# Design review: a nanobody against acid stress protein IbaG

Target, IbaG: MQPNEVKALLESRIDGCQFHIQGEGCNFQVIAVGDAFEGLSPVKRQQLVYAALSDEIASGALHAISIKTFTPTQWQTAPENVQ

Starting nanobody (VHH): AVQLQASGGGFVQPGGSLRLSCAASGFTIDFNTMGWFRQAPGKEREFVSAIIPIEGTTYYADSVKGRFTISRDNSKNTVYLQMNSLRAEDTATYYCARSPRVGSRRIGLQGAYDVWGQGTQVTVSS

In silico complex, binder last:
């Protein structure tokens, strides 16, 4: 899969989040930024993003996925936030 | 192959109860939104109930709230609809459905669901 295809799937399945996708083939890093993560434990934040990709993981279109989640406030100072 | 198999329908008198089951294969119900819809002859398919993944928050159409209960058993990969205090207007074919969405937006819209079971008939009459 391509990074923009992964981004489009996530945007269609999770509301109110901005996604940054890096990687190639079936191995991707997913950065998710959104208010949807406020009040969620780190485990639940991971599960939410993972659930939205569960079909592609089960089919083998995605294999190794690293997920990082941020609220918009956390994102402002995150090292991953480069321009 | 992603499939849903609904069962448990039948004939019941008004005020009676039925429990519908929806067995899923090819995906895990606890990572997906699962819903129940129904369609009476000559009418459009309408939302009945849904359960979202992870936290498992439940949603109900106003017409069934307080009488119907959606639940899931992740160990059996099966969703249930317990229907109590049944009325003649509950007569319909009941369909279970799956959505890849993880939130409640569009939860009552049939277009949000991409996998459908074949349906099970519920008939409520004297």
């Amino acid at each position: 899969m391509q990074p923009n295809e992964v981004k489009a799937l996530l945007e269609s399945r999770i509301d109110g989040c901005q996604f940054h996708i890096q990687g190639e083939g079936c191995n991707f890093q997913v950065i998710a930024v959104g208010d949807a993560f406020e009040g969620l434990s780190p485990v639940k934040r991971q599960q939410l993003v993972y659930a939205a990709l569960s079909d592609e993981i089960a089919s083998g279109a995605l294999h190794a996925i690293s997920i990082k989640t941020f609220t918009p406030t956390q994102w402002q100072t995150a090292p991953e936030n480069v321009q | 192959a992603v499939q849903l198999q609904a069962s448990g329908g039948g004939f019941v008198q008004p005020g009676g109860s039925l429990r519908l089951s929806c067995a899923a294969s090819g995906f895990t119900i606890d990572f997906n939104t699962m819903g129940w819809f129904r369609q009476a002859p000559g009418k459009e398919r309408e939302f009945v109930s849904a359960i979202i993944p992870i936290e498992g928050t439940t949603y109900y159409a106003d017409s069934v709230k307080g009488r119907f209960t959606i639940s899931r058993d992740n160990s059996k990969n099966t969703v249930y609809l317990q229907m109590n205090s049944l009325r003649a207007e509950d007569t319909a074919t009941y369909y279970c459905a799956r959505s890849p969405r993880v939130g409640s937006r569009r939860i009552g819209l049939q277009g949000a669901y991409d996998v459908w079971g074949q349906g099970t008939q519920v008939t409520v009459s004297s």

The site on IbaG combined a polar stretch around S12, R13 and D15 with a helical surface running from K44 to D55, where L48, A51 and A52 offered nonpolar packing. The binder's CDR3 reached both, while CDR1 and CDR2 met the helical surface. Numbering is sequential along each chain, rather than by an antibody scheme.

Nothing was measured experimentally; all structures and binding effects were computational predictions. Each round was compared with the baseline, the best design up to that point.

## Round 1: P100->E

P100->E in CDR3 was predicted to strongly disfavor binding. The proline had packed against target R13, and the variant could not be placed reliably on IbaG. Although glutamate can pair with arginine, proline's rigid ring may have mattered more by holding the loop in shape.

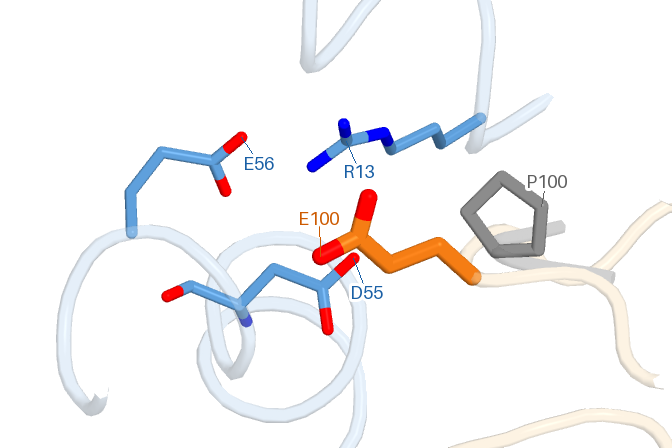
P100->E laid onto the baseline pose, with the old side chain gray, the new one orange and target R13, D55 and E56 blue. Throughout, dashed lines are the polar contacts of just the one model drawn; a bond that most other predictions lack is treated as absent in the text.

## Round 2: N32->D

The N32->D variant was expected to bind far more weakly than the baseline. This CDR1 asparagine had only grazed target S54 and D55, yet aspartate left no convincing binding arrangement. The two side chains are similar in size, so repulsion from target D55 was a plausible cause.

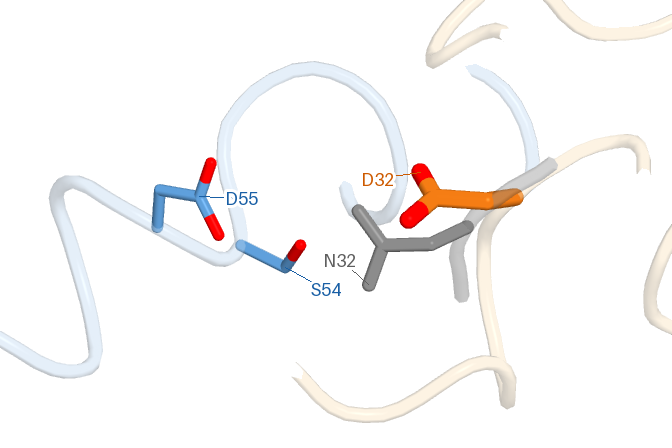
N32->D beside target S54 and D55.

## Round 3: V102->W

The V102->W variant was predicted to lose affinity. In CDR3, valine had packed against target L48, A51 and A52 while its backbone hydrogen-bonded to that of target R13. The variant's placement was uncertain, but the bulky indole probably could not fit without displacing that backbone.

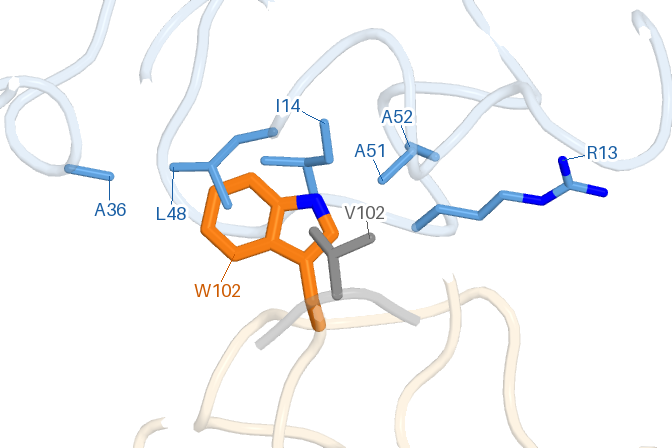
V102->W among target R13, I14, L48, A51 and A52.

## Round 4: N32->Y

N32->Y disfavored modelled binding, so the starting design remained the baseline. Asparagine's faint contact with target S54 and D55 gave way to a poorly defined complex. Since tyrosine is neutral, charge could not explain both results at this position; space may also have been limited.

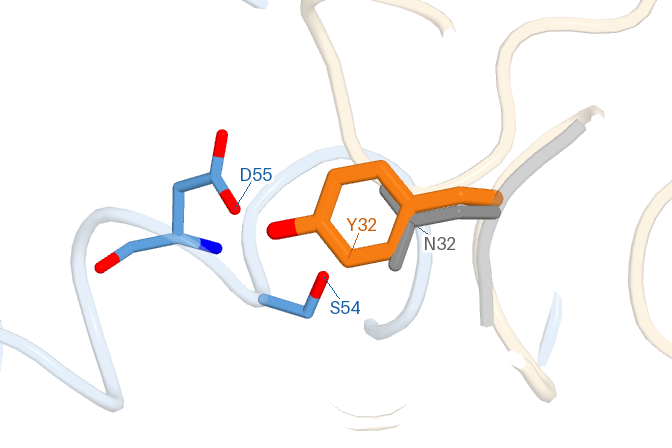
N32->Y laid onto the baseline pose near target S54 and D55.

## Round 5: R105->S

The R105->S variant was expected to bind more tightly and became the baseline. Serine kept this CDR3 position's packing against target D15 but gave up the salt bridge. Elsewhere, binder I54, E55 and R101 gained packing against target K44, L40 and R13, respectively. The smaller residue may have let the loops settle closer, outweighing the lost charge pair.

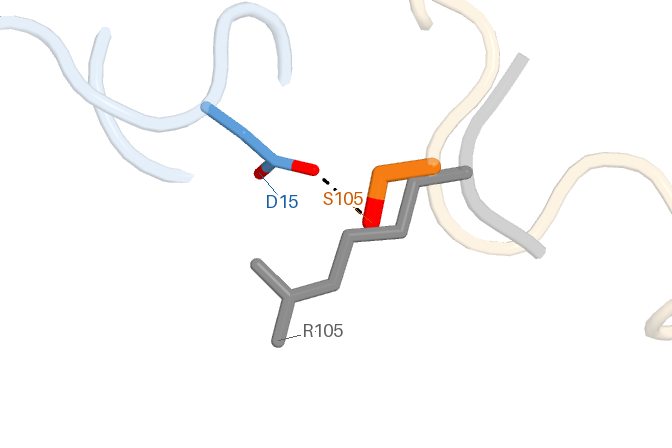
R105->S beside target D15.

## Round 6: G103->S

The G103->S variant gained predicted affinity and was carried forward. Glycine had only skimmed target R13, whereas serine packed against target I14 and D15 and hydrogen-bonded to the latter's backbone. A short polar residue apparently suited this accessible loop edge. Binder I54 also gained packing against target L48, while binder S105 exchanged its packing against target D15 for hydrogen bonds.

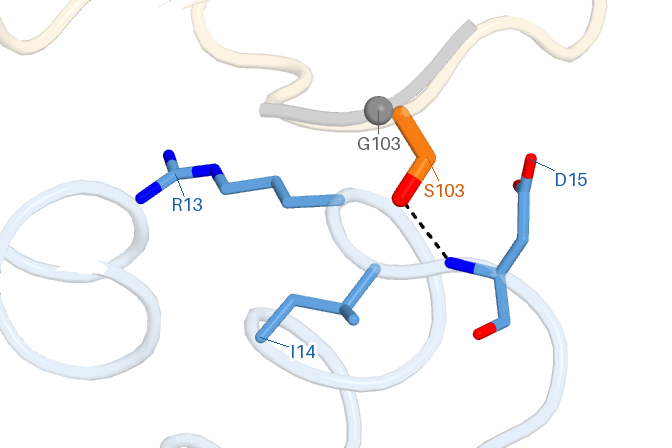
G103->S beside target R13, I14 and D15.

## Round 7: F31->L, P100->W and S105->R

Together, F31->L, P100->W and S105->R were computed to strongly disfavor binding. Binder F31 had rested on target A51 and S54, the proline on target R13, and the serine had hydrogen-bonded to target D15. No dependable complex emerged. Earlier rounds cast suspicion on losing the proline and restoring the arginine, but the effects could not be separated.

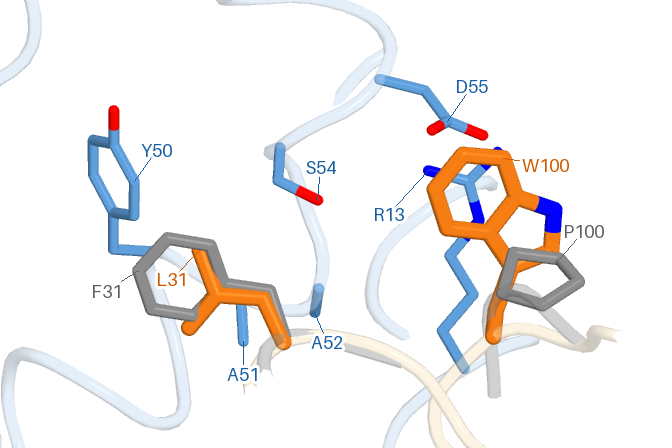
P100->W and F31->L laid onto the baseline pose near target R13, A51, S54 and D55.

## Round 8: E55->I, P100->L and R101->N

With E55->I, P100->L and R101->N, much weaker binding was expected. In the baseline, binder E55 lay against target L40, binder P100 and R101 both packed against target R13, and R101 hydrogen-bonded to the backbone of target S12. The variant had no trustworthy placement. Disturbing adjacent CDR3 contacts was a possible cause, though no change was isolated.

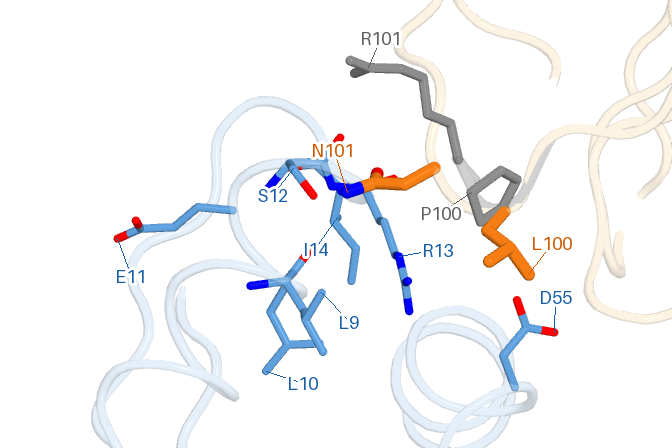
R101->N and P100->L laid onto the baseline pose near target S12, R13, I14 and D55.

## Round 9: F31->Y

The F31->Y variant kept roughly the baseline's predicted affinity and was not adopted. Tyrosine packed against target A51 and S54 just as phenylalanine had, and its hydroxyl offered no evident benefit.

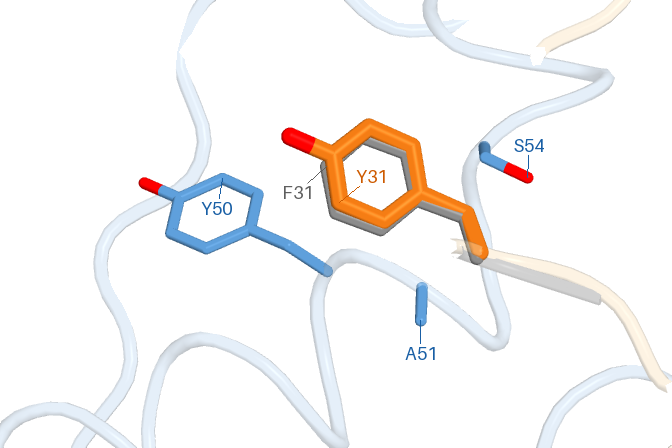
F31->Y beside target Y50, A51 and S54.

## Round 10: P100->E

P100->E, now tried with serines at binder positions 103 and 105, again strongly disfavored modelled binding. With proline no longer resting against target R13, the complex became uncertain. Besides loosening the loop, glutamate may have brought unwelcome negative charge toward target D55.

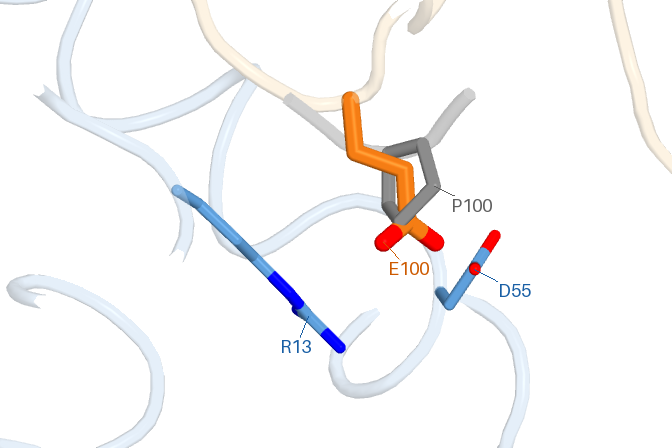
P100->E with target R13 and D55.

## Round 11: S104->R

The S104->R variant was expected to bind much less tightly. This CDR3 serine had made only marginal contact with target D15, and arginine yielded no reliable complex despite the nearby acid. The contacts did not explain so large a loss.

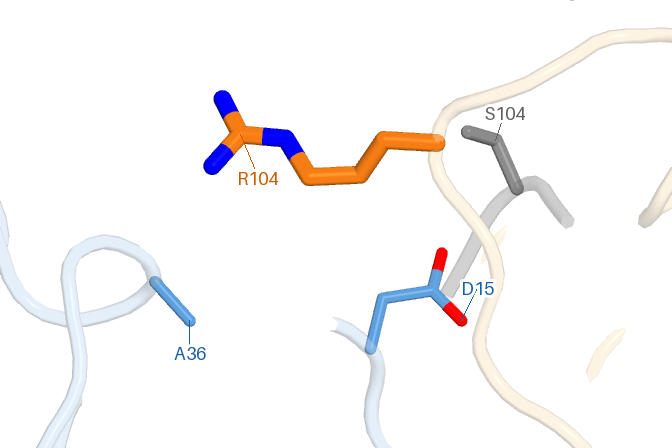
S104->R laid onto the baseline pose with target D15 and A36.

## Round 12: F31->V

The F31->V variant was predicted to retain about the same affinity, and the baseline kept phenylalanine. Valine preserved the packing against target A51 and S54. Together with the tyrosine result, this suggested that the patch accepted varied nonpolar surfaces and did not require a ring.

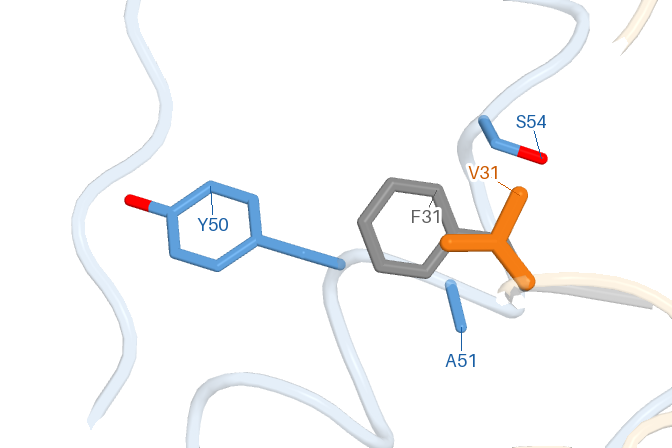
F31->V beside target Y50, A51 and S54.

## Round 13: I54->Y, R98->N and S105->N

Combining I54->Y, R98->N and S105->N weighed heavily against predicted binding. The isoleucine had packed against target K44, Q47 and L48, the arginine had formed a salt bridge with target D55, and the serine had hydrogen-bonded to target D15. The new contacts could not be established. Crowding at the helix or loss of the charge pair could have contributed, but neither was tested alone.

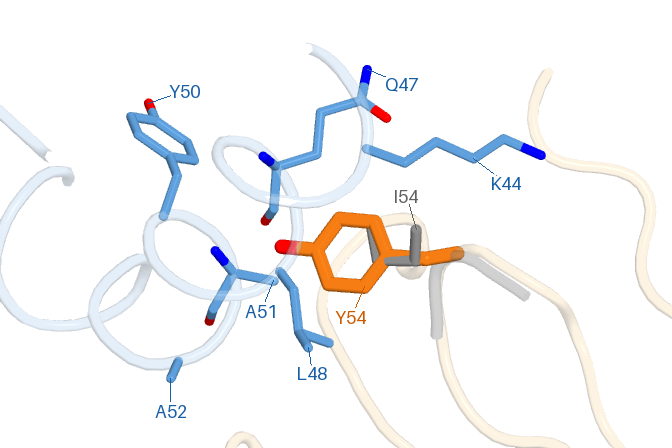
I54->Y laid onto the baseline pose near target K44, Q47, L48 and A51.

## Round 14: N32->S, E55->L and S105->G

The variant with N32->S, E55->L and S105->G was expected to bind more tightly, and all three changes entered the baseline. Binder S32 made no consistent contact where asparagine had brushed target S54 and D55. Binder G105 kept the backbone hydrogen bond to target D15 while losing the one from serine's side chain.

In CDR2, leucine packed against target L40, as glutamate had. That glutamate's initial salt bridge with target K44 was already absent, so a nonpolar residue may have suited the remaining contact better. Still, the gain could be credited only to the combination.

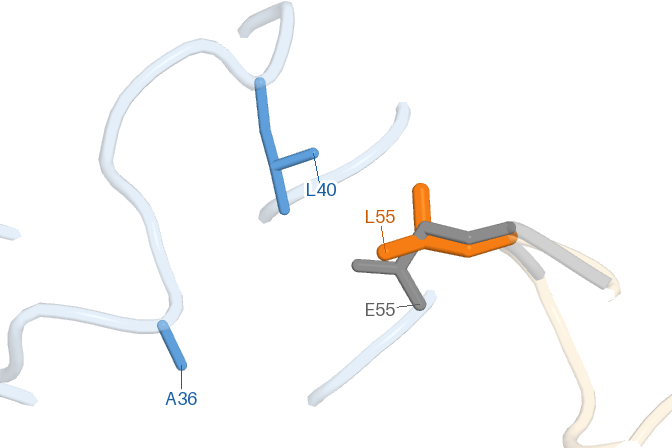
E55->L with target A36 and L40.

## Round 15: S104->K

The S104->K variant lost a great deal of predicted affinity. Lysine, like serine, scarcely reached target D15, so the contacts gave no explanation. Taken with the arginine result, it suggested that this part of the loop tolerated long, positive side chains poorly.

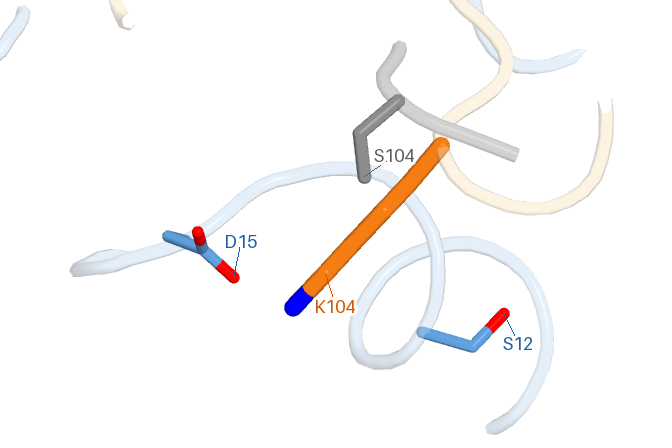
S104->K near target S12 and D15, with the baseline binder laid onto the variant's pose.

## Round 16: V102->G, S103->A and R106->L

Together, V102->G, S103->A and R106->L were predicted to strongly disfavor binding. The valine had packed against target I14, L48, A51 and A52, the serine had hydrogen-bonded to the backbone of target D15, and the arginine had lightly touched target S12. The variant found no convincing placement. Removing valine's side chain and serine's hydroxyl plausibly undermined the center of the interface, although their shares were unknown.

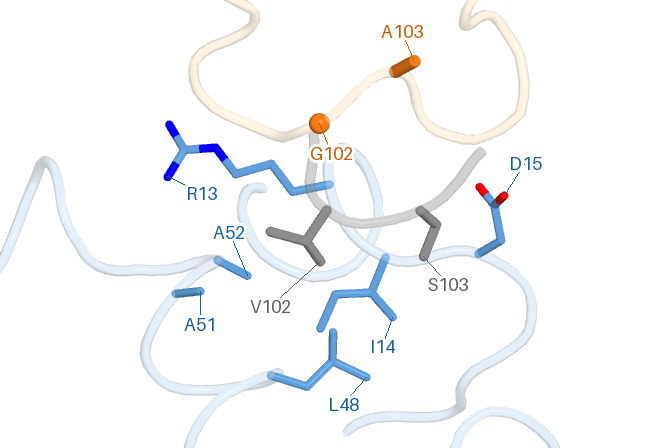
V102->G and S103->A laid onto the baseline pose near target R13, I14, D15, L48, A51 and A52.

## The final design

The best design came from round 14 and carried N32->S, E55->L, G103->S and R105->G relative to the start. It was predicted to bind far better than the starting nanobody, with a confidently modelled interface.

Final sequence: AVQLQASGGGFVQPGGSLRLSCAASGFTIDFSTMGWFRQAPGKEREFVSAIIPILGTTYYADSVKGRFTISRDNSKNTVYLQMNSLRAEDTATYYCARSPRVSSGRIGLQGAYDVWGQGTQVTVSS

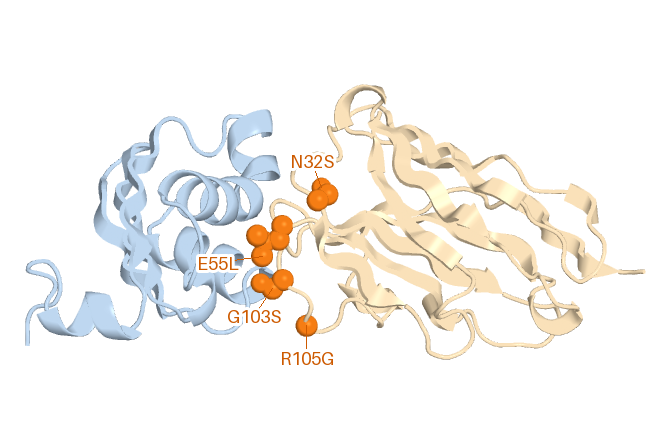
The final complex, with IbaG pale blue, the binder pale orange and side chains that differ from the start as orange spheres.

## What IbaG wants from a binder

The predictions favored a CDR3 fitted closely along target S12 to D15. On the binder, that meant proline at 100, a compact nonpolar valine at 102 reaching the helical patch, and serine at 103 bonding to the target backbone. Small residues were preferred just beyond: serine at 104, and serine or glycine at 105. Binder R98 and R101 formed salt bridges with target D55 and D15, respectively, though neither was changed alone.

Around this center, the favored design placed binder I54 against target Q47, L48 and A51, and binder L55 against target L40. Binder position 31 accepted phenylalanine, tyrosine or valine, while position 32 appeared best kept small and neutral.

The predictions argued against replacing binder P100, putting tryptophan at 102, placing an acid or a large ring at 32, or using long, positive side chains at 104 and 105. Near target D15, they appeared to favor close fit and backbone hydrogen bonds over additional positive charge.